A surface that mixes exposed hydrophobic side chains with charges of both signs poses a double problem: a binder must cover the nonpolar groups without stranding the charged ones away from water or a partner. The target here, a glutaredoxin domain-containing protein from Brevibacillus, presented such a site to a nanobody. All structures were generated by modelling, and the effects on binding were predicted from those interfaces rather than measured.

Target sequence: MAQTVIIYTQKTCGPCQEEKMWLSQQNVAFEDRDIRENDAYFQEAIGLGASMTPVTLIEKDSGDRIVIHGFDKEQLKKRWIFPDPTLFSYTST

Starting nanobody: QLQLVESGGGLVQAGGSMRLSCAASRNIDYSYVGWHRQAPGKQRELVAKIDDGIPDYADSVKGRFTISRDNTKNTVYLQMNSLKVEDTAVYYCAALYGSGYGFYWGQGTQVTVSS

Co-folded model of the target and the binder:
């Protein structure tokens, strides 16, 4: 796994809890950055263009960065979280 | 849907004072409210906030600006004293609603400080 996954969250955010649970079920390691507990995390999220939580930042070892707004399984699957495409069926939707 | 409406902006001479208001459209318990500002060509920056009743300020405004909250009116205030030309910006109210997950923003109010 040549990538870092960061999710910007709030404790009261239902979709945030759903995304973390789903990522864990997919065996994806991630760092949870609570924007209420740390002002620097809030500023990071704003700098990424966030208007809500969750926001998922994926940083590849190559330096490529992908930002996903909201809990969006289709974007998460499409953009990368599973760097081996064979982890999903060849008919994935 | 939560709506925030800023008011109180306008033109003021350097050294003057102005009070901004941010009125919420419904009576809800906020755990975070803040004021941000954006000058032309610059990124939006935090000016002042109240988080769980604790105020905090950007270094550039400490001692000059005071944030306060009137829970009976669902309104947050920003008292701005000793205004400088560099305080010229659009000022936005922000809130994080406890049971929600959105960053609620007002439409902004222009503050112009003339020398």
């Amino acid at each position: 796994m040549a990538q870092t996954v960061i999710i910007y969250t709030q404790k009261t955010c239902g979709p945030c809890q759903e995304e973390k649970m789903w990522l864990s079920q997919q065996n994806v390691a991630f760092e949870d950055r609570d924007i209420r507990e740390n002002d620097a995390y809030f500023q990071e999220a704003i700098g990424l263009g966030a208007s809500m939580t969750p926001v998922t930042l994926i940083e590849k070892d190559s330096g490529d960065r992908i930002v996903i707004h909201g809990f969006d399984k289709e974007q998460l699957k499409k953009r990368w979280i599973f760097p081996d495409p064979t982890l999903f069926s060849y008919t994935s939707t | 849907q939560l709506q925030l409406v800023e008011s109180g902006g306008g033109l003021v001479q350097a050294g003057g004072s102005m009070r901004l208001s941010c009125a919420a459209s419904r009576n809800i318990d906020y755990s975070y409210v803040g004021w941000h500002r954006q000058a032309p060509g610059k990124q939006r920056e935090l000016v002042a906030k109240i988080d769980d009743g604790i105020p905090d300020y950007a270094d550039s405004v400490k001692g000059r600006f005071t944030i306060s909250r009137d829970n009976t009116k669902n309104t947050v205030y920003l008292q701005m004293n000793s205004l400088k030309v560099e305080d010229t910006a659009v000022y936005y109210c922000a809130a994080l609603y406890g049971s929600g997950y959105g960053f609620y923003w007002g439409q902004g109010t222009q503050v112009t400080v003339s020398s």

Residues are numbered sequentially along each chain, not by an antibody scheme. Each mutant was compared with the parent, the best design up to that point.

The first mutant, S31D, altered CDR1 of the starting nanobody, which could not be placed reliably on the target. Predicted binding improved, and the substitution was kept. Asp31 formed a backbone hydrogen bond with target Arg36, and its negative charge may have helped orient the loop toward that arginine.

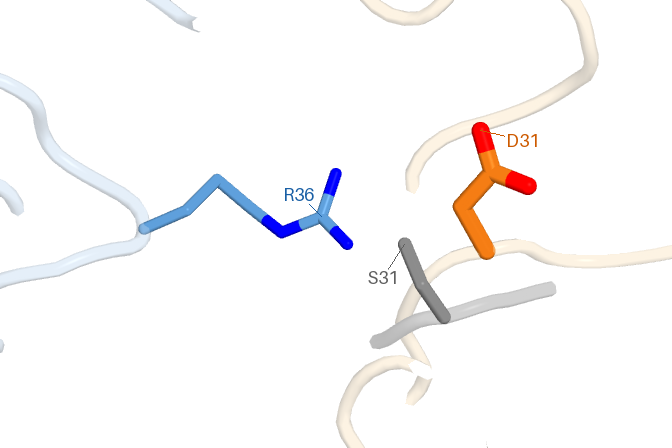
S31D beside target Arg36, with the old side chain in gray, the new one in orange and target residues in blue. Dashes in these pictures mark polar contacts in a single prediction; some don't hold up in repeat predictions, and the text doesn't count them.

Y32W enlarged a CDR1 aromatic residue that lay against target Arg36 and Phe42. The modelled interaction got weaker, so Tyr32 stayed. The mutant had no dependable binding orientation, suggesting that the indole was hard to accommodate in this parent.

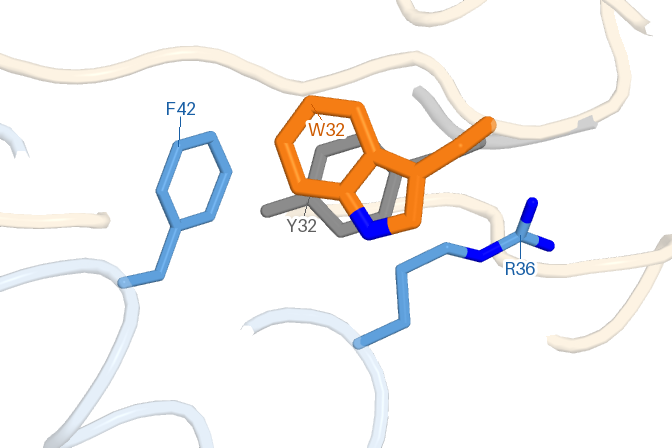
Y32W with target Arg36 and Phe42.

In CDR3, G100T added a side chain where glycine had only grazed target Gln10 and Thr12. Predicted binding was essentially unchanged, and the parent was retained. Thr100 found no consistent partner, so it apparently added nothing useful.

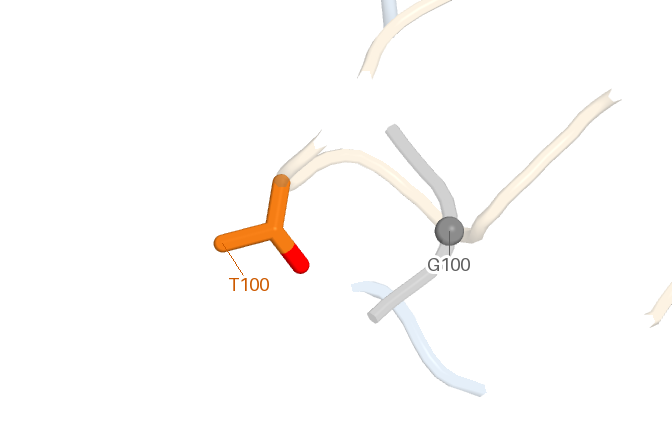
G100T, with the old binder overlaid on the new pose and no target residue near enough to draw.

G102R replaced another CDR3 glycine, this one in marginal contact with target Ser51 and Met52. Predicted affinity increased, and the mutant became the parent. Arg102 rested on Met52, probably using the aliphatic part of its side chain to cover the methionine.

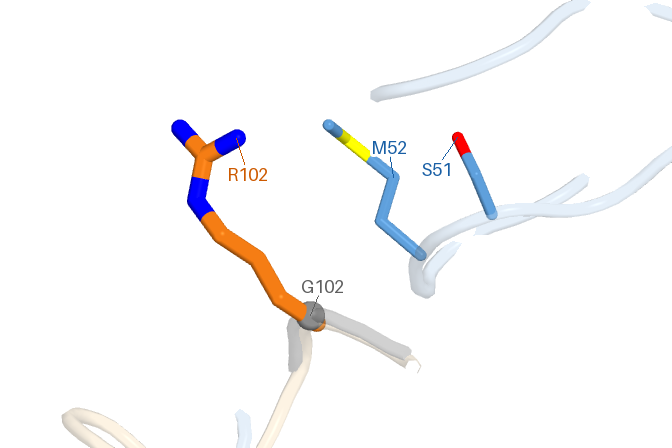
G102R with target Ser51 and Met52.

I28V/Y32W/D52L combined three substitutions. In CDR1, Ile28 had no persistent target contact and Tyr32 lay against target Arg36 and Phe42, while Asp52 in CDR2 formed a salt bridge with Arg36. The modelled interaction got stronger, and all three were carried forward. Val28 remained out of contact, Trp32 kept both of the tyrosine's partners, and Leu52 only brushed Arg36. Binder Leu96 also gained packing against target Ile35. Better nonpolar packing may have outweighed the lost salt bridge, but no single substitution could be credited. Since Y32W alone had been unfavorable, its effect probably depended on the surrounding sequence.

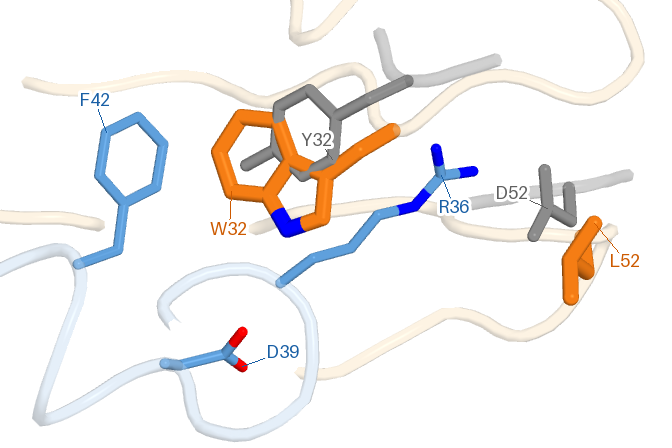
Y32W and D52L with target Arg36, Asp39 and Phe42.

G100T was tested in this new parent, where Gly100 still skimmed target Gln10 and Thr12. Predicted affinity stayed about level, and glycine was kept. The threonine made only a glancing contact with Gln10, presumably too little to matter.

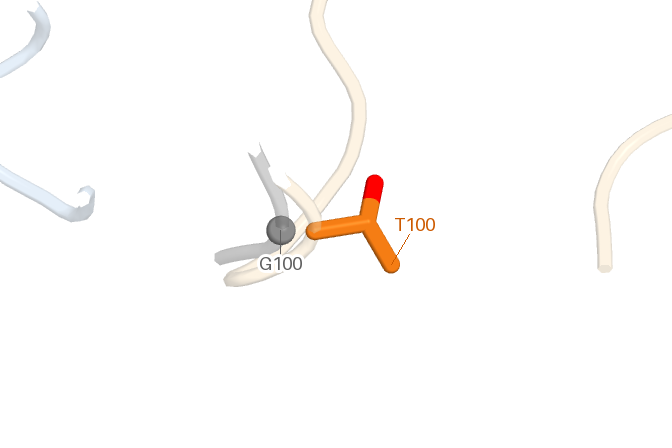
G100T, with no target residue close enough to show.

Y30F removed the hydroxyl from a CDR1 tyrosine that shared a backbone hydrogen bond with target Arg36. Predicted binding was reduced, and the substitution was dropped. Phe30 had no stable contact, and binder Leu96 lost target Ile35, although binder Asp31 gained a salt bridge to Arg36. The hydroxyl may have been an anchor that also held neighboring packing in register.

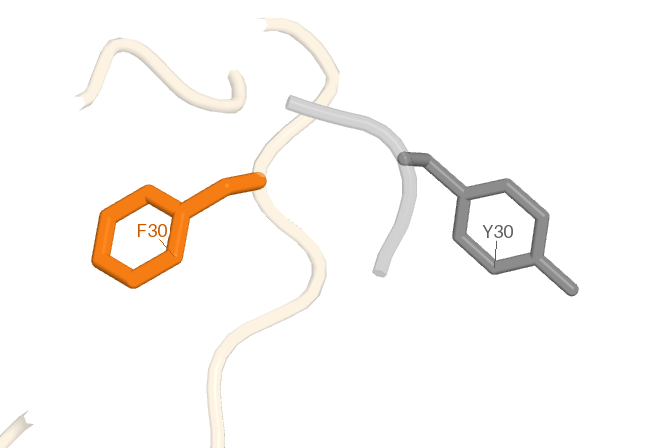
Y30F, with the old binder superimposed on the new pose and no target residue within drawing range.

D51E lengthened by one methylene the CDR2 aspartate that was salt-bridged to target Arg36. Predicted affinity decreased sharply, leaving the parent in place. Glu51 scarcely reached the arginine, and binder Trp32 lost its packing against the same residue. Because the charge was conserved, the bridge appeared to depend on exactly where the carboxylate sat.

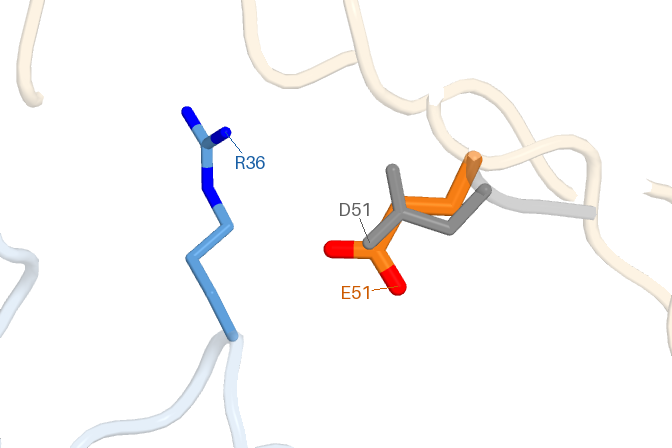
D51E with target Arg36.

W32V put a small branched side chain in place of the CDR1 indole that covered target Arg36 and Phe42. The modelled interaction got much weaker, and Trp32 was retained. No reliable complex emerged. Valine probably lacked the reach and flat face that let an aromatic ring meet both an arginine and a phenylalanine.

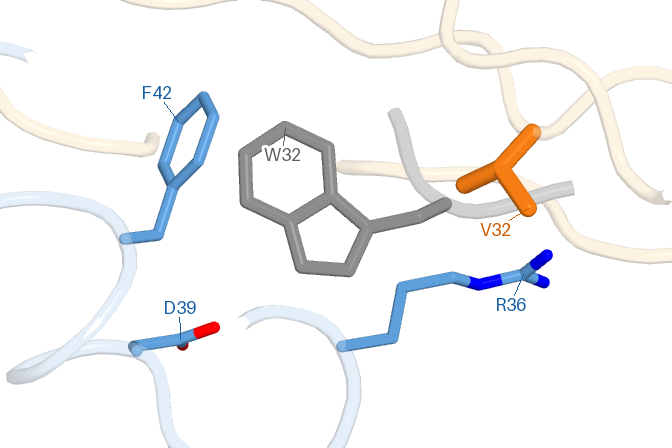
W32V with target Arg36, Asp39 and Phe42.

L96V shortened a CDR3 residue nestled against target Ile35, Arg36 and Phe42. Predicted affinity decreased, and leucine stayed. Val96 made only light contact with target Gln10 and Arg36, consistent with a side chain too short to reach the hydrophobic patch.

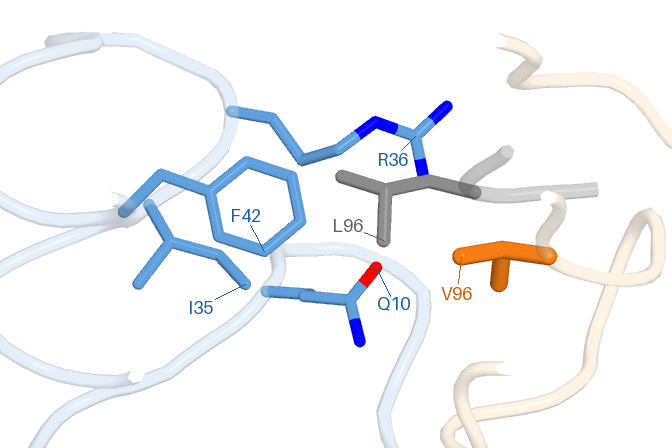
L96V with target Gln10, Ile35, Arg36 and Phe42.

F103N introduced a small polar residue into CDR3. Phe103 had contacted target Ile35, Phe42, Ala50, Ser51, Met52 and Thr53, and its main chain was hydrogen-bonded to that of Ser51. Predicted binding was greatly reduced, and the mutant was discarded. It could not be positioned with confidence, probably because an amide could not fill the largely nonpolar space that the ring had occupied.

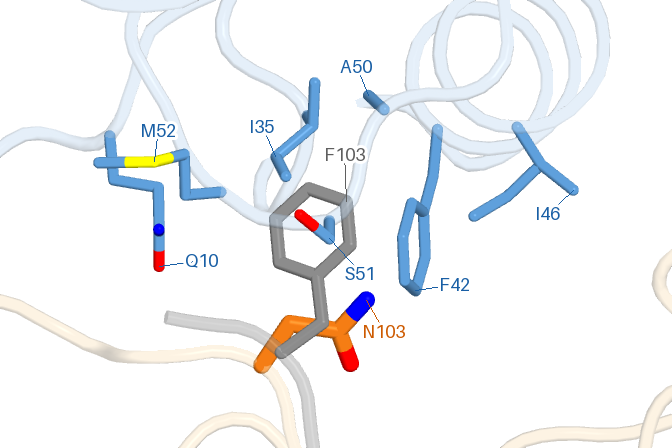
F103N laid onto the earlier design's pose, with target Gln10, Ile35, Phe42, Ile46, Ala50, Ser51 and Met52.

Y97D replaced a CDR3 tyrosine that had no lasting contact with the target. The modelled interaction got stronger, and this mutant became the parent. Asp97 lightly touched target Gln10, Thr12 and Arg36, while binder Gly100 gained a backbone hydrogen bond to Thr12. The benefit may have come from a resettled loop or from added negative charge near Arg36.

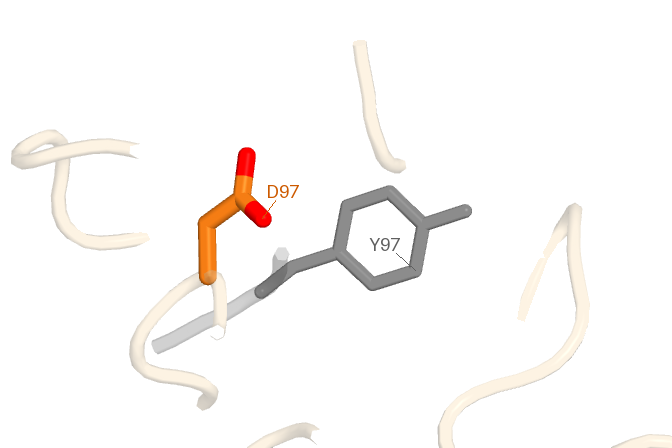
Y97D, with no target residue near enough to be drawn.

G100T was then applied to a glycine whose backbone was now bonded to target Thr12. Predicted binding was reduced, so Gly100 remained. Thr100 held no regular contact, and the packing of binder Tyr101 shifted from target Met52 to Thr12. A substitution that had twice been neutral seemed to become costly once there was a hydrogen bond to lose, perhaps because that loop shape suited glycine.

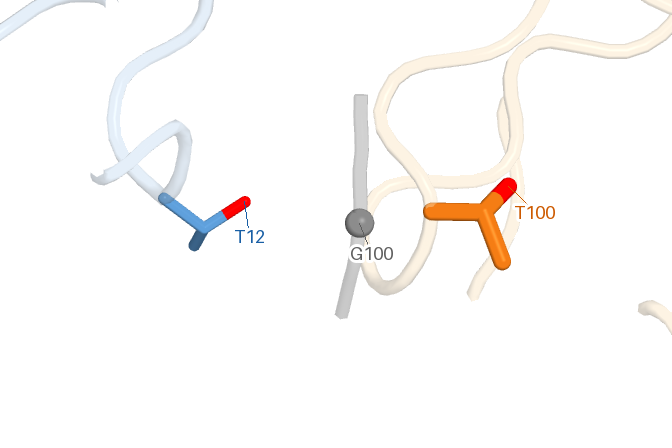
G100T with target Thr12.

Y30F was also repeated in this parent, in which Tyr30 kept its hydrogen bond with target Arg36. The decrease in predicted affinity was large, and tyrosine was retained. Phe30 again disengaged, and the salt bridge from binder Asp31 to Arg36 reappeared. Binder Leu96 lost target Ile35, and binder Gly100 and Tyr101 lost their hydrogen bonds to target Thr12 and Gln10, respectively. This wider disturbance of CDR3 may explain the heavier penalty.

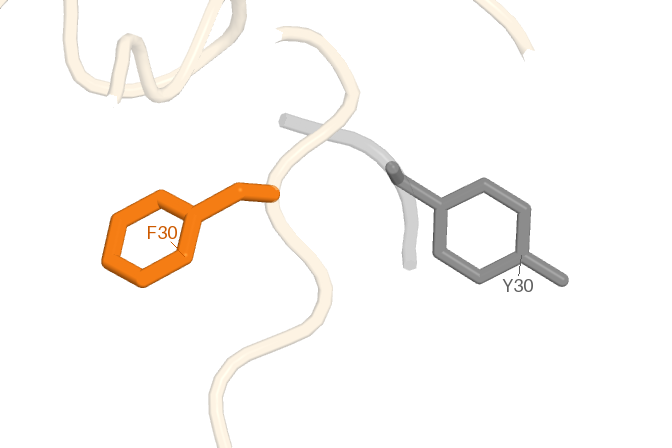
Y30F, with the old binder laid onto the new pose and no target residue close enough to appear.

D31L/L96R/F103P changed both CDR1 and CDR3. Asp31 had only grazed target Arg36, Leu96 had packed against Ile35, Arg36 and Phe42, and Phe103 had spanned Ile35, Phe42 and the Ala50 to Thr53 loop. The modelled interaction became far weaker, and none of the substitutions was kept. No credible binding mode remained. Replacing two central hydrophobic residues with a charge and a proline was a plausible cause, though the individual effects could not be separated.

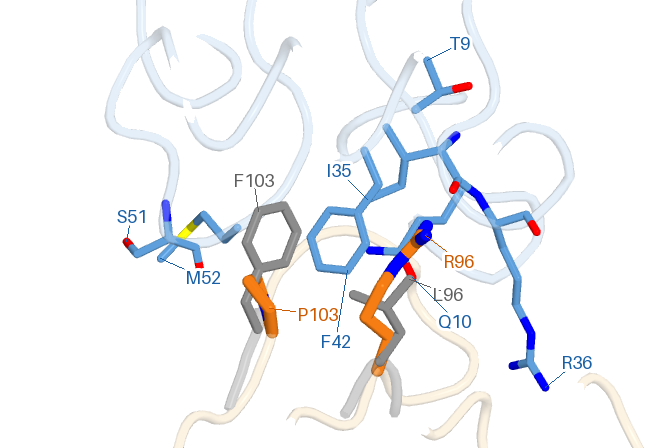
L96R and F103P laid onto the earlier design's pose, with target residues including Ile35, Arg36, Phe42, Ser51 and Met52.

R102M removed the charge from the CDR3 residue resting on target Met52. Predicted binding was about the same, and Arg102 stayed. Met102 preserved the contact, supporting the inference that a long side chain mattered here more than a positive charge.

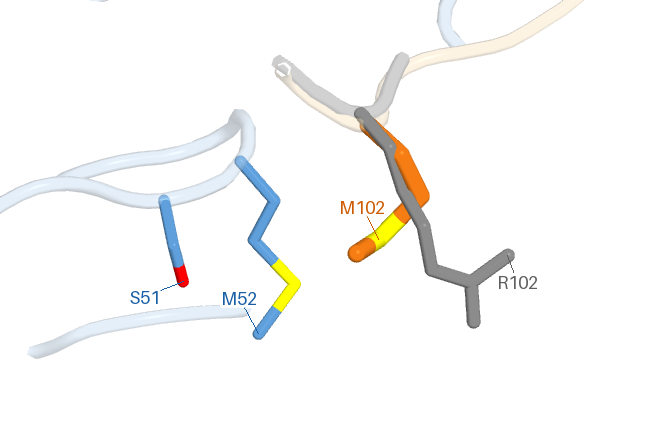
R102M with target Ser51 and Met52.

The best design overall carried I28V/S31D/Y32W/D52L/Y97D/G102R. Its predicted binding was greatly improved over the start, and its interface was modelled with moderate confidence.

Final nanobody: QLQLVESGGGLVQAGGSMRLSCAASRNVDYDWVGWHRQAPGKQRELVAKIDLGIPDYADSVKGRFTISRDNTKNTVYLQMNSLKVEDTAVYYCAALDGSGYRFYWGQGTQVTVSS

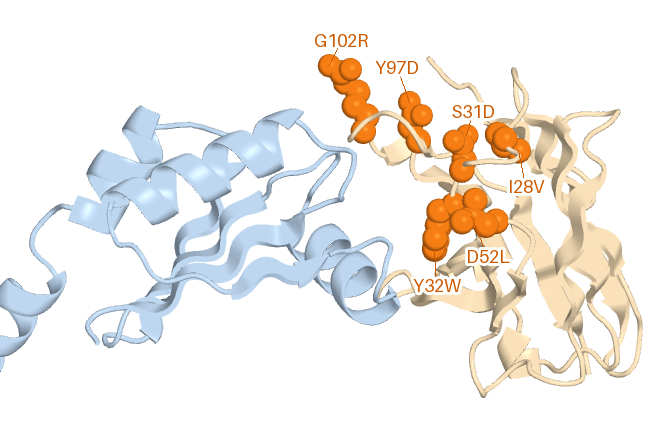
The final complex, with the target in pale blue, the binder in pale orange and side chains that differ from the start as orange spheres.

Overall, the predictions favored a binder that surrounded target Arg36 and covered the adjacent Ile35 and Phe42. That meant the hydroxyl-bearing Tyr30, an aromatic ring at position 32, the short carboxylate of Asp51, and the full hydrophobic bulk of Leu96 and Phe103. Aspartates at binder positions 31 and 97 helped despite modest final contacts. Along the target's loops, the models favored Gly100 beside target Thr12 and a long side chain, charged or neutral, at position 102 against target Met52. Binder Tyr101, Lys49 and several framework residues also made contacts, but their preferences went untested. The predictions argued against shrinking the central hydrophobic residues or making them polar, and against seemingly conservative substitutions, such as Y30F and D51E, that disturbed the geometry around target Arg36.